Biochemist: The target is a secreted protein from Puccinia.

Target sequence: MQFLGISKGSLVVSMYLIVACTANTPYFECSTYPYCVTKDISVSPMKYNFLWATPTLATDTWTCNGALLHACCVHPTGFLNARKHKRPLILDSNQFYNTFQCTEV

Starting nanobody, numbered sequentially along the chain: QVQLQESGGGLVQPGGSLRLSCTASESNVRIFIAGWYRQISGKERELVARIKIRLGTTDYSDSVKGRFTITRDNTKNTVYLQMNSLKRGDTAVYYCNANVIQNGILEEIWGQGTQVTVSS

Backbone model:
């Protein structure tokens, strides 16, 4: 869809398979501030509980333990420092999306 | 424990220049992203400049573009912020921030802060 001049059939299948694979893999790309998160949907607005992401051997590639959600934030949230001092970090949706400009990836 | 050693702040006249440095205290760490945030008195901490260490990709706040330059020296585990054409509005405490990998663990580290004062 985004590559011009390449065979439509081959590229489309390849791009679809890549997207499908990354949607269900334990790995994610984040060139800024990676985190693993869970959502607490039992409250409104929902809250994100932060956990650390584990680096891999590949550049800007991270993994989460288990079925945690993948987050990539434009700004550091302070979670890794809070973890160092044994404090949790929990953000509401406004903090997640607007203050730290995080996305689920 | 990994710490960030900050230097280069101080008092400077408007139009002057300063160069901040930020160095990881241990040689067995790999910085993958680093930069400066500043806190102007009475305001929240804001991004000034940052650099992704592997590729050298930089990002600047609009208020400093064209005046400040962030660079790296990977052999010294050091990043530098060259601040030119300083204005009174640049007066702040400047905090170095880095995410590092040490022994397979991601760590977030903040410096203690360096005062920059632009005054005649």
């Amino acid at each position: 869809m985004q590559f011009l001049g390449i065979s439509k059939g081959s590229l489309v299948v390849s791009m679809y398979l890549i997207v499908a694979c990354t949607a269900n893999t334990p790995y994610f790309e984040c060139s800024t501030y990676p985190y693993c998160v869970t959502k607490d949907i039992s409250v409104s607005p929902m809250k994100y509980n932060f956990l650390w992401a584990t680096p891999t051997l590949a550049t800007d590639t991270w993994t989460c333990n288990g079925a945690l959600l993948h987050a990539c934030c434009v700004h550091p949230t302070g979670f890794l420092n809070a973890r160092k001092h044994k404090r949790p970090l929990i953000l509401d949706s406004n903090q997640f999306y607007n203050t730290f400009q995080c996305t689920e990836v | 424990q990994v710490q960030l050693q900050e230097s280069g702040g101080g008092l400077v006249q408007p139009g002057g220049s300063l160069r901040l440095s930020c160095t990881a205290s241990e040689s067995n760490v790999r910085i993958f992203i680093a930069g400066w945030y500043r806190q102007i008195s009475g305001k929240e901490r804001e991004l000034v400049a940052r650099i992704k260490i592997r590729l050298g990709t930089t990002d600047y706040s609009d208020s400093v573009k064209g005046r400040f330059t962030i660079t790296r020296d990977n052999t010294k585990n050091t990043v530098y912020l060259q601040m030119n054409s300083l204005k009174r509005g640049d007066t702040a405490v400047y905090y170095c921030n880095a995410n590092v990998i040490q022994n397979g663990i991601l760590e977030e580290i903040w410096g203690q802060g360096t005062q920059v004062t632009v005054s005649s």

All structures and binding effects discussed here are computed predictions, and none has been measured.

What does Arg50→Pro do in the nanobody's CDR2?

Structural biologist: That design is expected to be a weaker binder than the start. Arg50 lies against the target's Val74 and hydrogen-bonds to its backbone, whereas with proline no reliable complex emerges. Proline cannot donate that bond and may also distort the nanobody's strand.

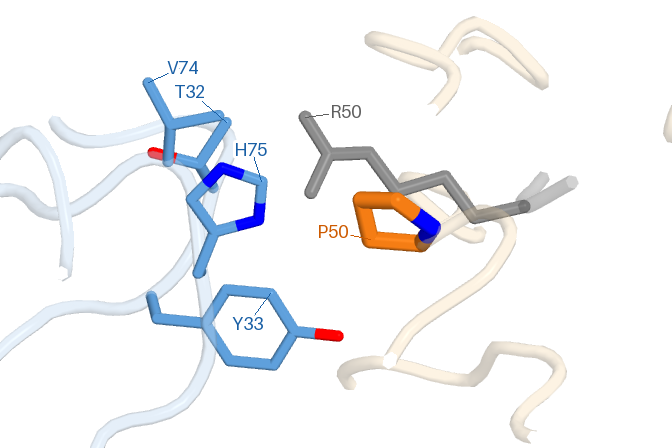
Arg50→Pro near target Tyr33, Val74 and His75, with the old side chain gray, the new one orange and target residues blue. In every panel, a dashed line is a polar contact in that particular model; the text counts only contacts that most of the models share.

Biochemist: And Glu107→Leu, in CDR3?

Structural biologist: Predicted binding is about the same, so the start remains the baseline. Glutamate only grazes the target's Leu80 and Lys84, and leucine only grazes Leu80. The position seems too peripheral for its charge to matter much.

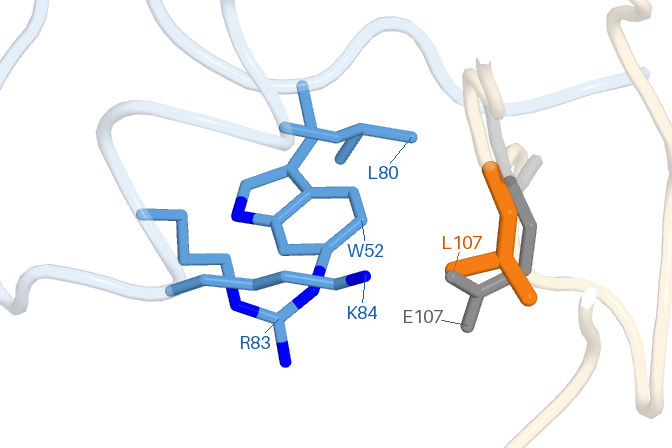
Glu107→Leu beside target Leu80, Arg83 and Lys84.

Biochemist: What about its neighbour, Leu106→Lys?

Structural biologist: We expect a weaker binder. Leu106 nestles against the target's Pro34, Trp62 and Leu80, and the lysine design cannot be placed with confidence. A charge is probably costly in such a hydrophobic patch.

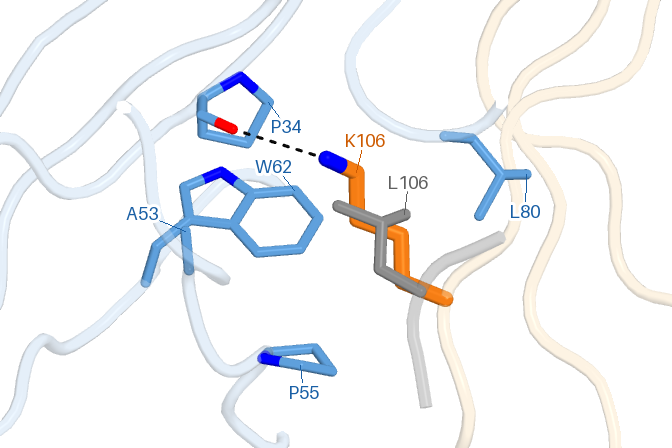
Leu106→Lys among target Pro34, Trp62 and Leu80.

Biochemist: How does Arg50→Leu fare?

Structural biologist: It is expected to be a weaker binder, and its position on the target is uncertain. Leucine suits a strand better than proline does, but it likewise cannot replace arginine's hydrogen bond to the target's Val74 backbone.

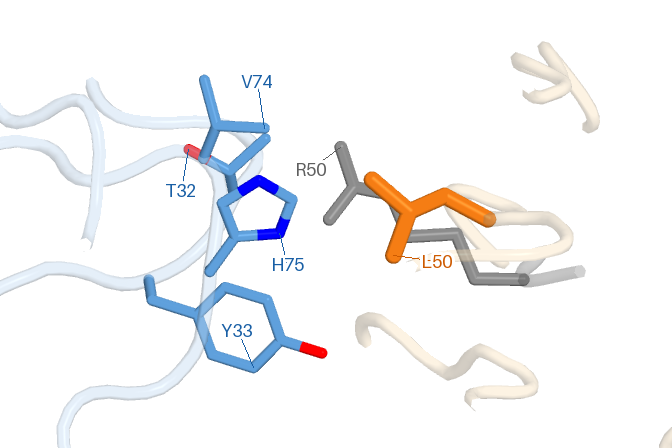
Arg50→Leu near target Tyr33, Val74 and His75.

Biochemist: What happens with Lys52→Phe, also in CDR2?

Structural biologist: This is expected to be a stronger binder, and it becomes the baseline. Lysine hydrogen-bonds to the target's Ser31, while phenylalanine rests on Thr32 and Tyr33. The nanobody's Arg54 and Leu55 gain contact with target Asp60 and Ser31, respectively. Meanwhile, framework Tyr37 and Leu47 let go of target His75, and Tyr37 also leaves Pro76. The new packing apparently outweighs those losses.

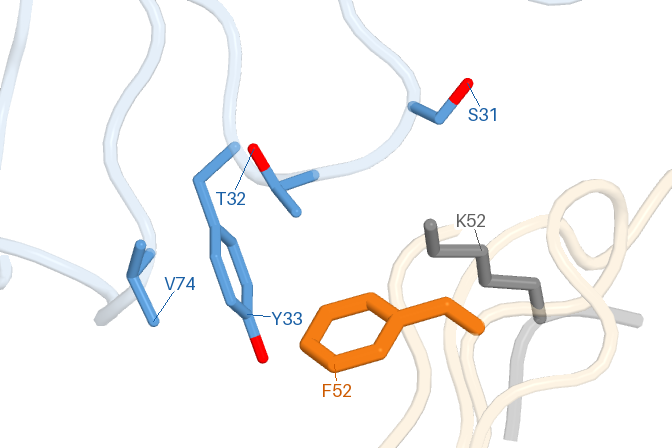
Lys52→Phe beside target Ser31, Thr32 and Tyr33.

Biochemist: With Phe52 in place, what does Ile101→Val do in CDR3?

Structural biologist: It should bind about as well, and the baseline keeps isoleucine. Both side chains sit against the target's Pro55 and Trp62, so the smaller one seems sufficient. A backbone hydrogen bond appears between the nanobody's Leu106 and target Arg83, without evident benefit.

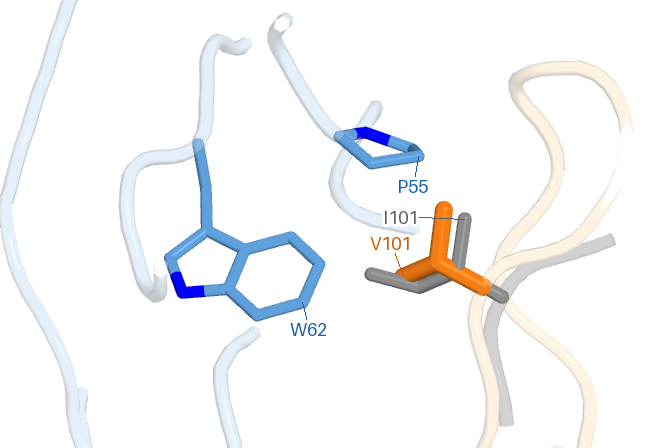
Ile101→Val against target Pro55 and Trp62.

Biochemist: And Ile33→Thr, in CDR1?

Structural biologist: The prediction is a weaker binder. Isoleucine fits against the target's Thr32 and Tyr33, which threonine hardly reaches. Being smaller and more polar, it probably leaves that surface poorly covered.

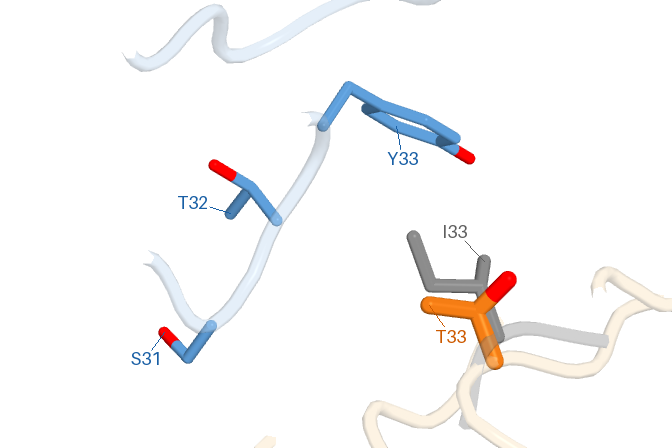
Ile33→Thr near target Ser31, Thr32 and Tyr33.

Biochemist: What does an aromatic ring do in Arg50→Phe?

Structural biologist: That design is expected to be a much weaker binder. In this baseline, Arg50 hydrogen-bonds to the target's His75 as well as the Val74 backbone. Phenylalanine can do neither, and its rigid ring may fit badly, though there is no dependable model of the complex to confirm that.

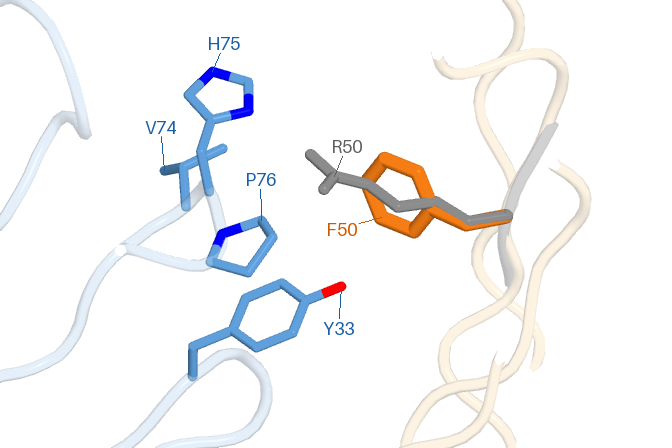
Arg50→Phe laid onto the baseline's pose, near target Tyr33, Val74, His75 and Pro76.

Biochemist: And a polar side chain, Arg50→Asn?

Structural biologist: A weaker binder is expected here too. Asparagine hydrogen-bonds to the target's Tyr33 in place of Val74 and His75. The nanobody's Asp59 picks up a bond to His75, but its Ile33 loses contact with target Thr32. Taken together, the changes at 50 suggest that both hydrogen bonding and arginine's reach matter.

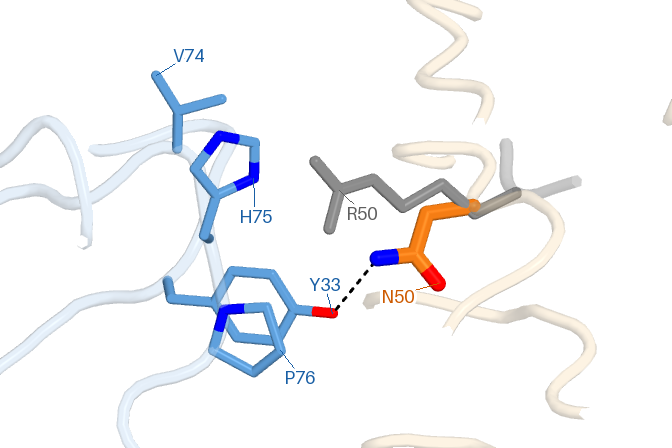
Arg50→Asn near target Tyr33, Val74 and His75.

Biochemist: What comes of Phe32→His, in CDR1?

Structural biologist: It is expected to be a much stronger binder, so His32 joins Phe52 in the baseline. Phenylalanine leans on the target's Pro34 and Trp62. Histidine keeps Trp62, trades Pro34 for Ser31, and hydrogen-bonds to Asp60 and the Thr32 backbone. Its ring likely suits this spot because it can cover an aromatic surface while satisfying polar groups alongside.

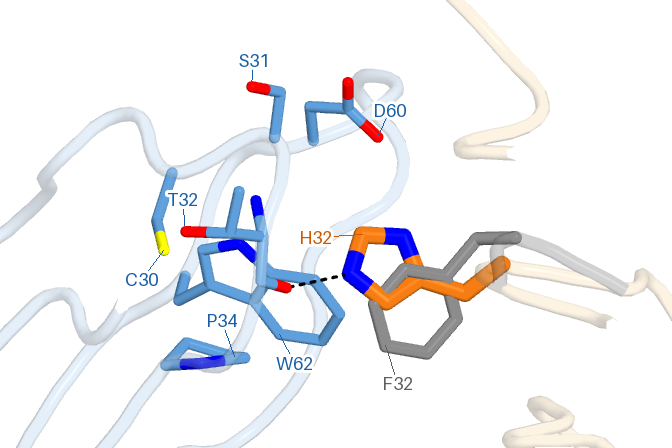
Phe32→His among target Ser31, Thr32, Pro34, Asp60 and Trp62.

Biochemist: How about Arg54→Gly, in CDR2?

Structural biologist: We expect a stronger binder, and Gly54 is carried forward. Arginine lies against the target's Thr59 and Asp60 and forms a salt bridge with Asp60, while glycine scarcely meets either. The contacts don't explain the gain. Glycine might ease the loop's turn or leave the nanobody's His32 more room at Asp60, but that is conjecture.

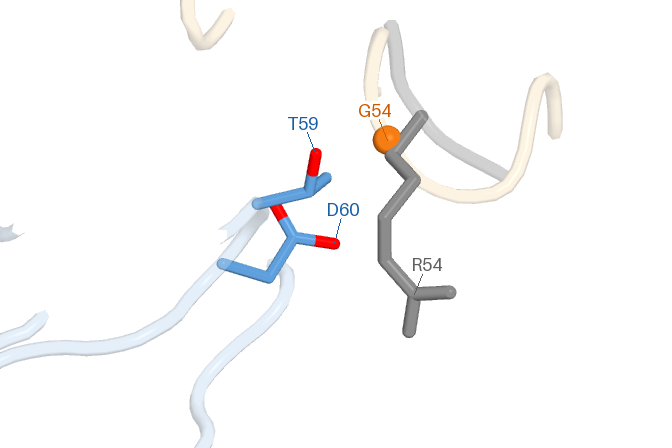
Arg54→Gly beside target Thr59 and Asp60.

Biochemist: What does Leu106→Ile do on that baseline?

Structural biologist: Expected binding is essentially unchanged, so leucine stays. Isoleucine keeps the target's Trp62 and Leu80, exchanges Pro34 for Trp52, and loses the backbone hydrogen bond to Arg83. Given the lysine result, hydrophobic character seems to matter more than exact shape.

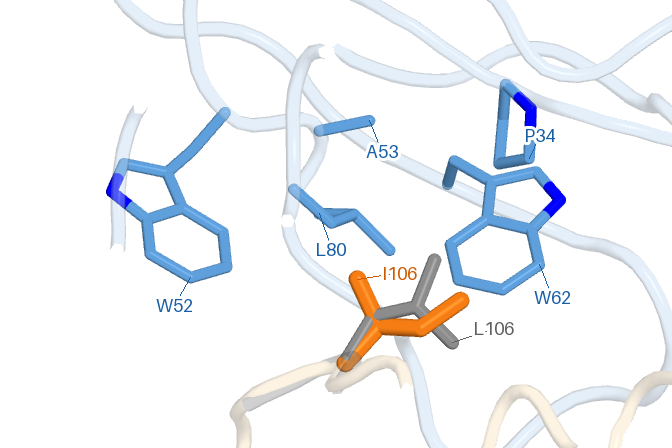
Leu106→Ile among target Pro34, Trp52, Trp62 and Leu80.

Biochemist: And Ile101→Lys?

Structural biologist: This one is expected to be a weaker binder. Lysine still touches the target's Pro55 and Trp62, but the nanobody's Leu106 loses contact with target Leu80. Since valine is tolerated, the likely trouble is a long, charged side chain on a nonpolar surface.

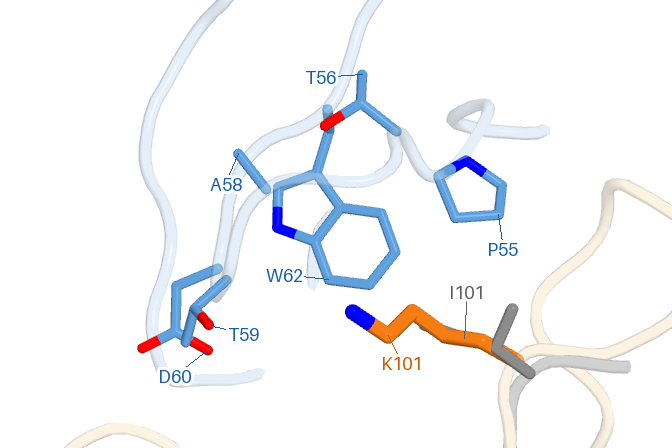
Ile101→Lys near target Pro55, Asp60 and Trp62.

Biochemist: What about adding a side chain in CDR3, with Gly104→Met?

Structural biologist: It is expected to be neither a stronger nor a weaker binder, and glycine stays. Glycine skims the target's Thr54 and Pro55, while methionine settles on Thr56. That contact may be too exposed to add much.

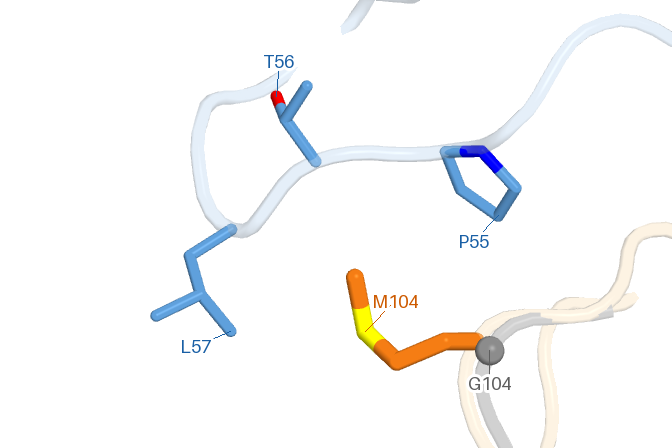
Gly104→Met beside target Pro55, Thr56 and Leu57.

Biochemist: How does Asn99→Gln fare, also in CDR3?

Structural biologist: Predicted strength stays about level, so the baseline holds. Asparagine only brushes the target's Tyr33 and Leu80. The longer glutamine makes fuller contact with both, to no apparent advantage.

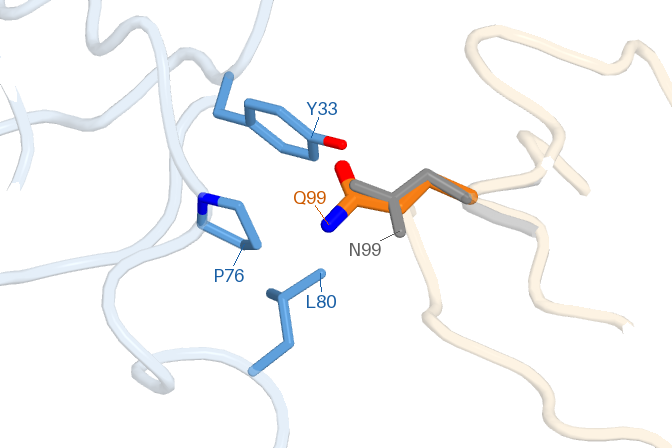
Asn99→Gln near target Tyr33, Pro76 and Leu80.

Biochemist: And Asn99→Phe?

Structural biologist: Again we expect a comparable binder, and asparagine is kept. The ring reaches the target's Pro76 as well as Tyr33 and Leu80. The contacts don't reveal why this extra packing brings no gain.

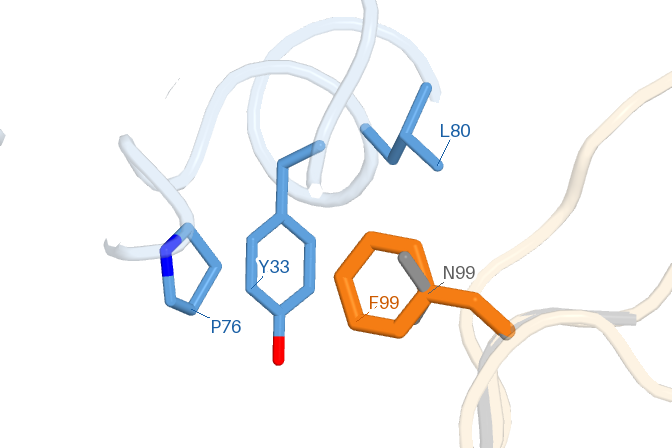
Asn99→Phe among target Tyr33, Pro76 and Leu80.

Biochemist: Which design is best overall?

Structural biologist: The one carrying Phe32→His, Lys52→Phe and Arg54→Gly. It is expected to be a much stronger binder than the start, and its interface is modelled with confidence.

Final sequence: QVQLQESGGGLVQPGGSLRLSCTASESNVRIHIAGWYRQISGKERELVARIFIGLGTTDYSDSVKGRFTITRDNTKNTVYLQMNSLKRGDTAVYYCNANVIQNGILEEIWGQGTQVTVSS

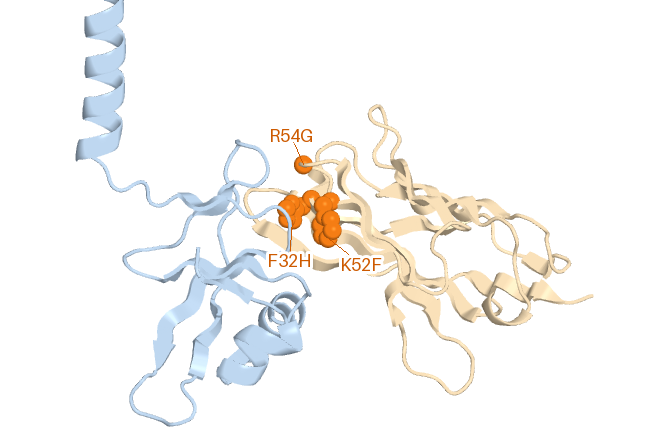
The whole final complex, with the target pale blue, the nanobody pale orange and side chains that differ from the start as orange spheres.

Biochemist: So what does this target want from a binder?

Structural biologist: The predictions favor hydrophobic packing bordered by well-placed hydrogen bonds. In CDR1, they favor histidine at 32, covering target Trp62 while bonding to Asp60 and the Thr32 backbone, and isoleucine at 33, against target Thr32 and Tyr33. In CDR2, they favor phenylalanine at 52 on target Thr32, glycine over arginine at 54, and arginine at 50, which in the final model bonds to target Tyr33 and the Val74 backbone. In CDR3, they favor aliphatic side chains: isoleucine or valine at 101 for target Pro55 and Trp62, and leucine or isoleucine at 106 for target Trp62 and Leu80.

The changes tried at nanobody positions 99, 104 and 107 make little predicted difference, even when they add contact. The predictions argue against replacing Arg50, shrinking Ile33 to threonine, or putting lysine into the hydrophobic contacts at 101 and 106.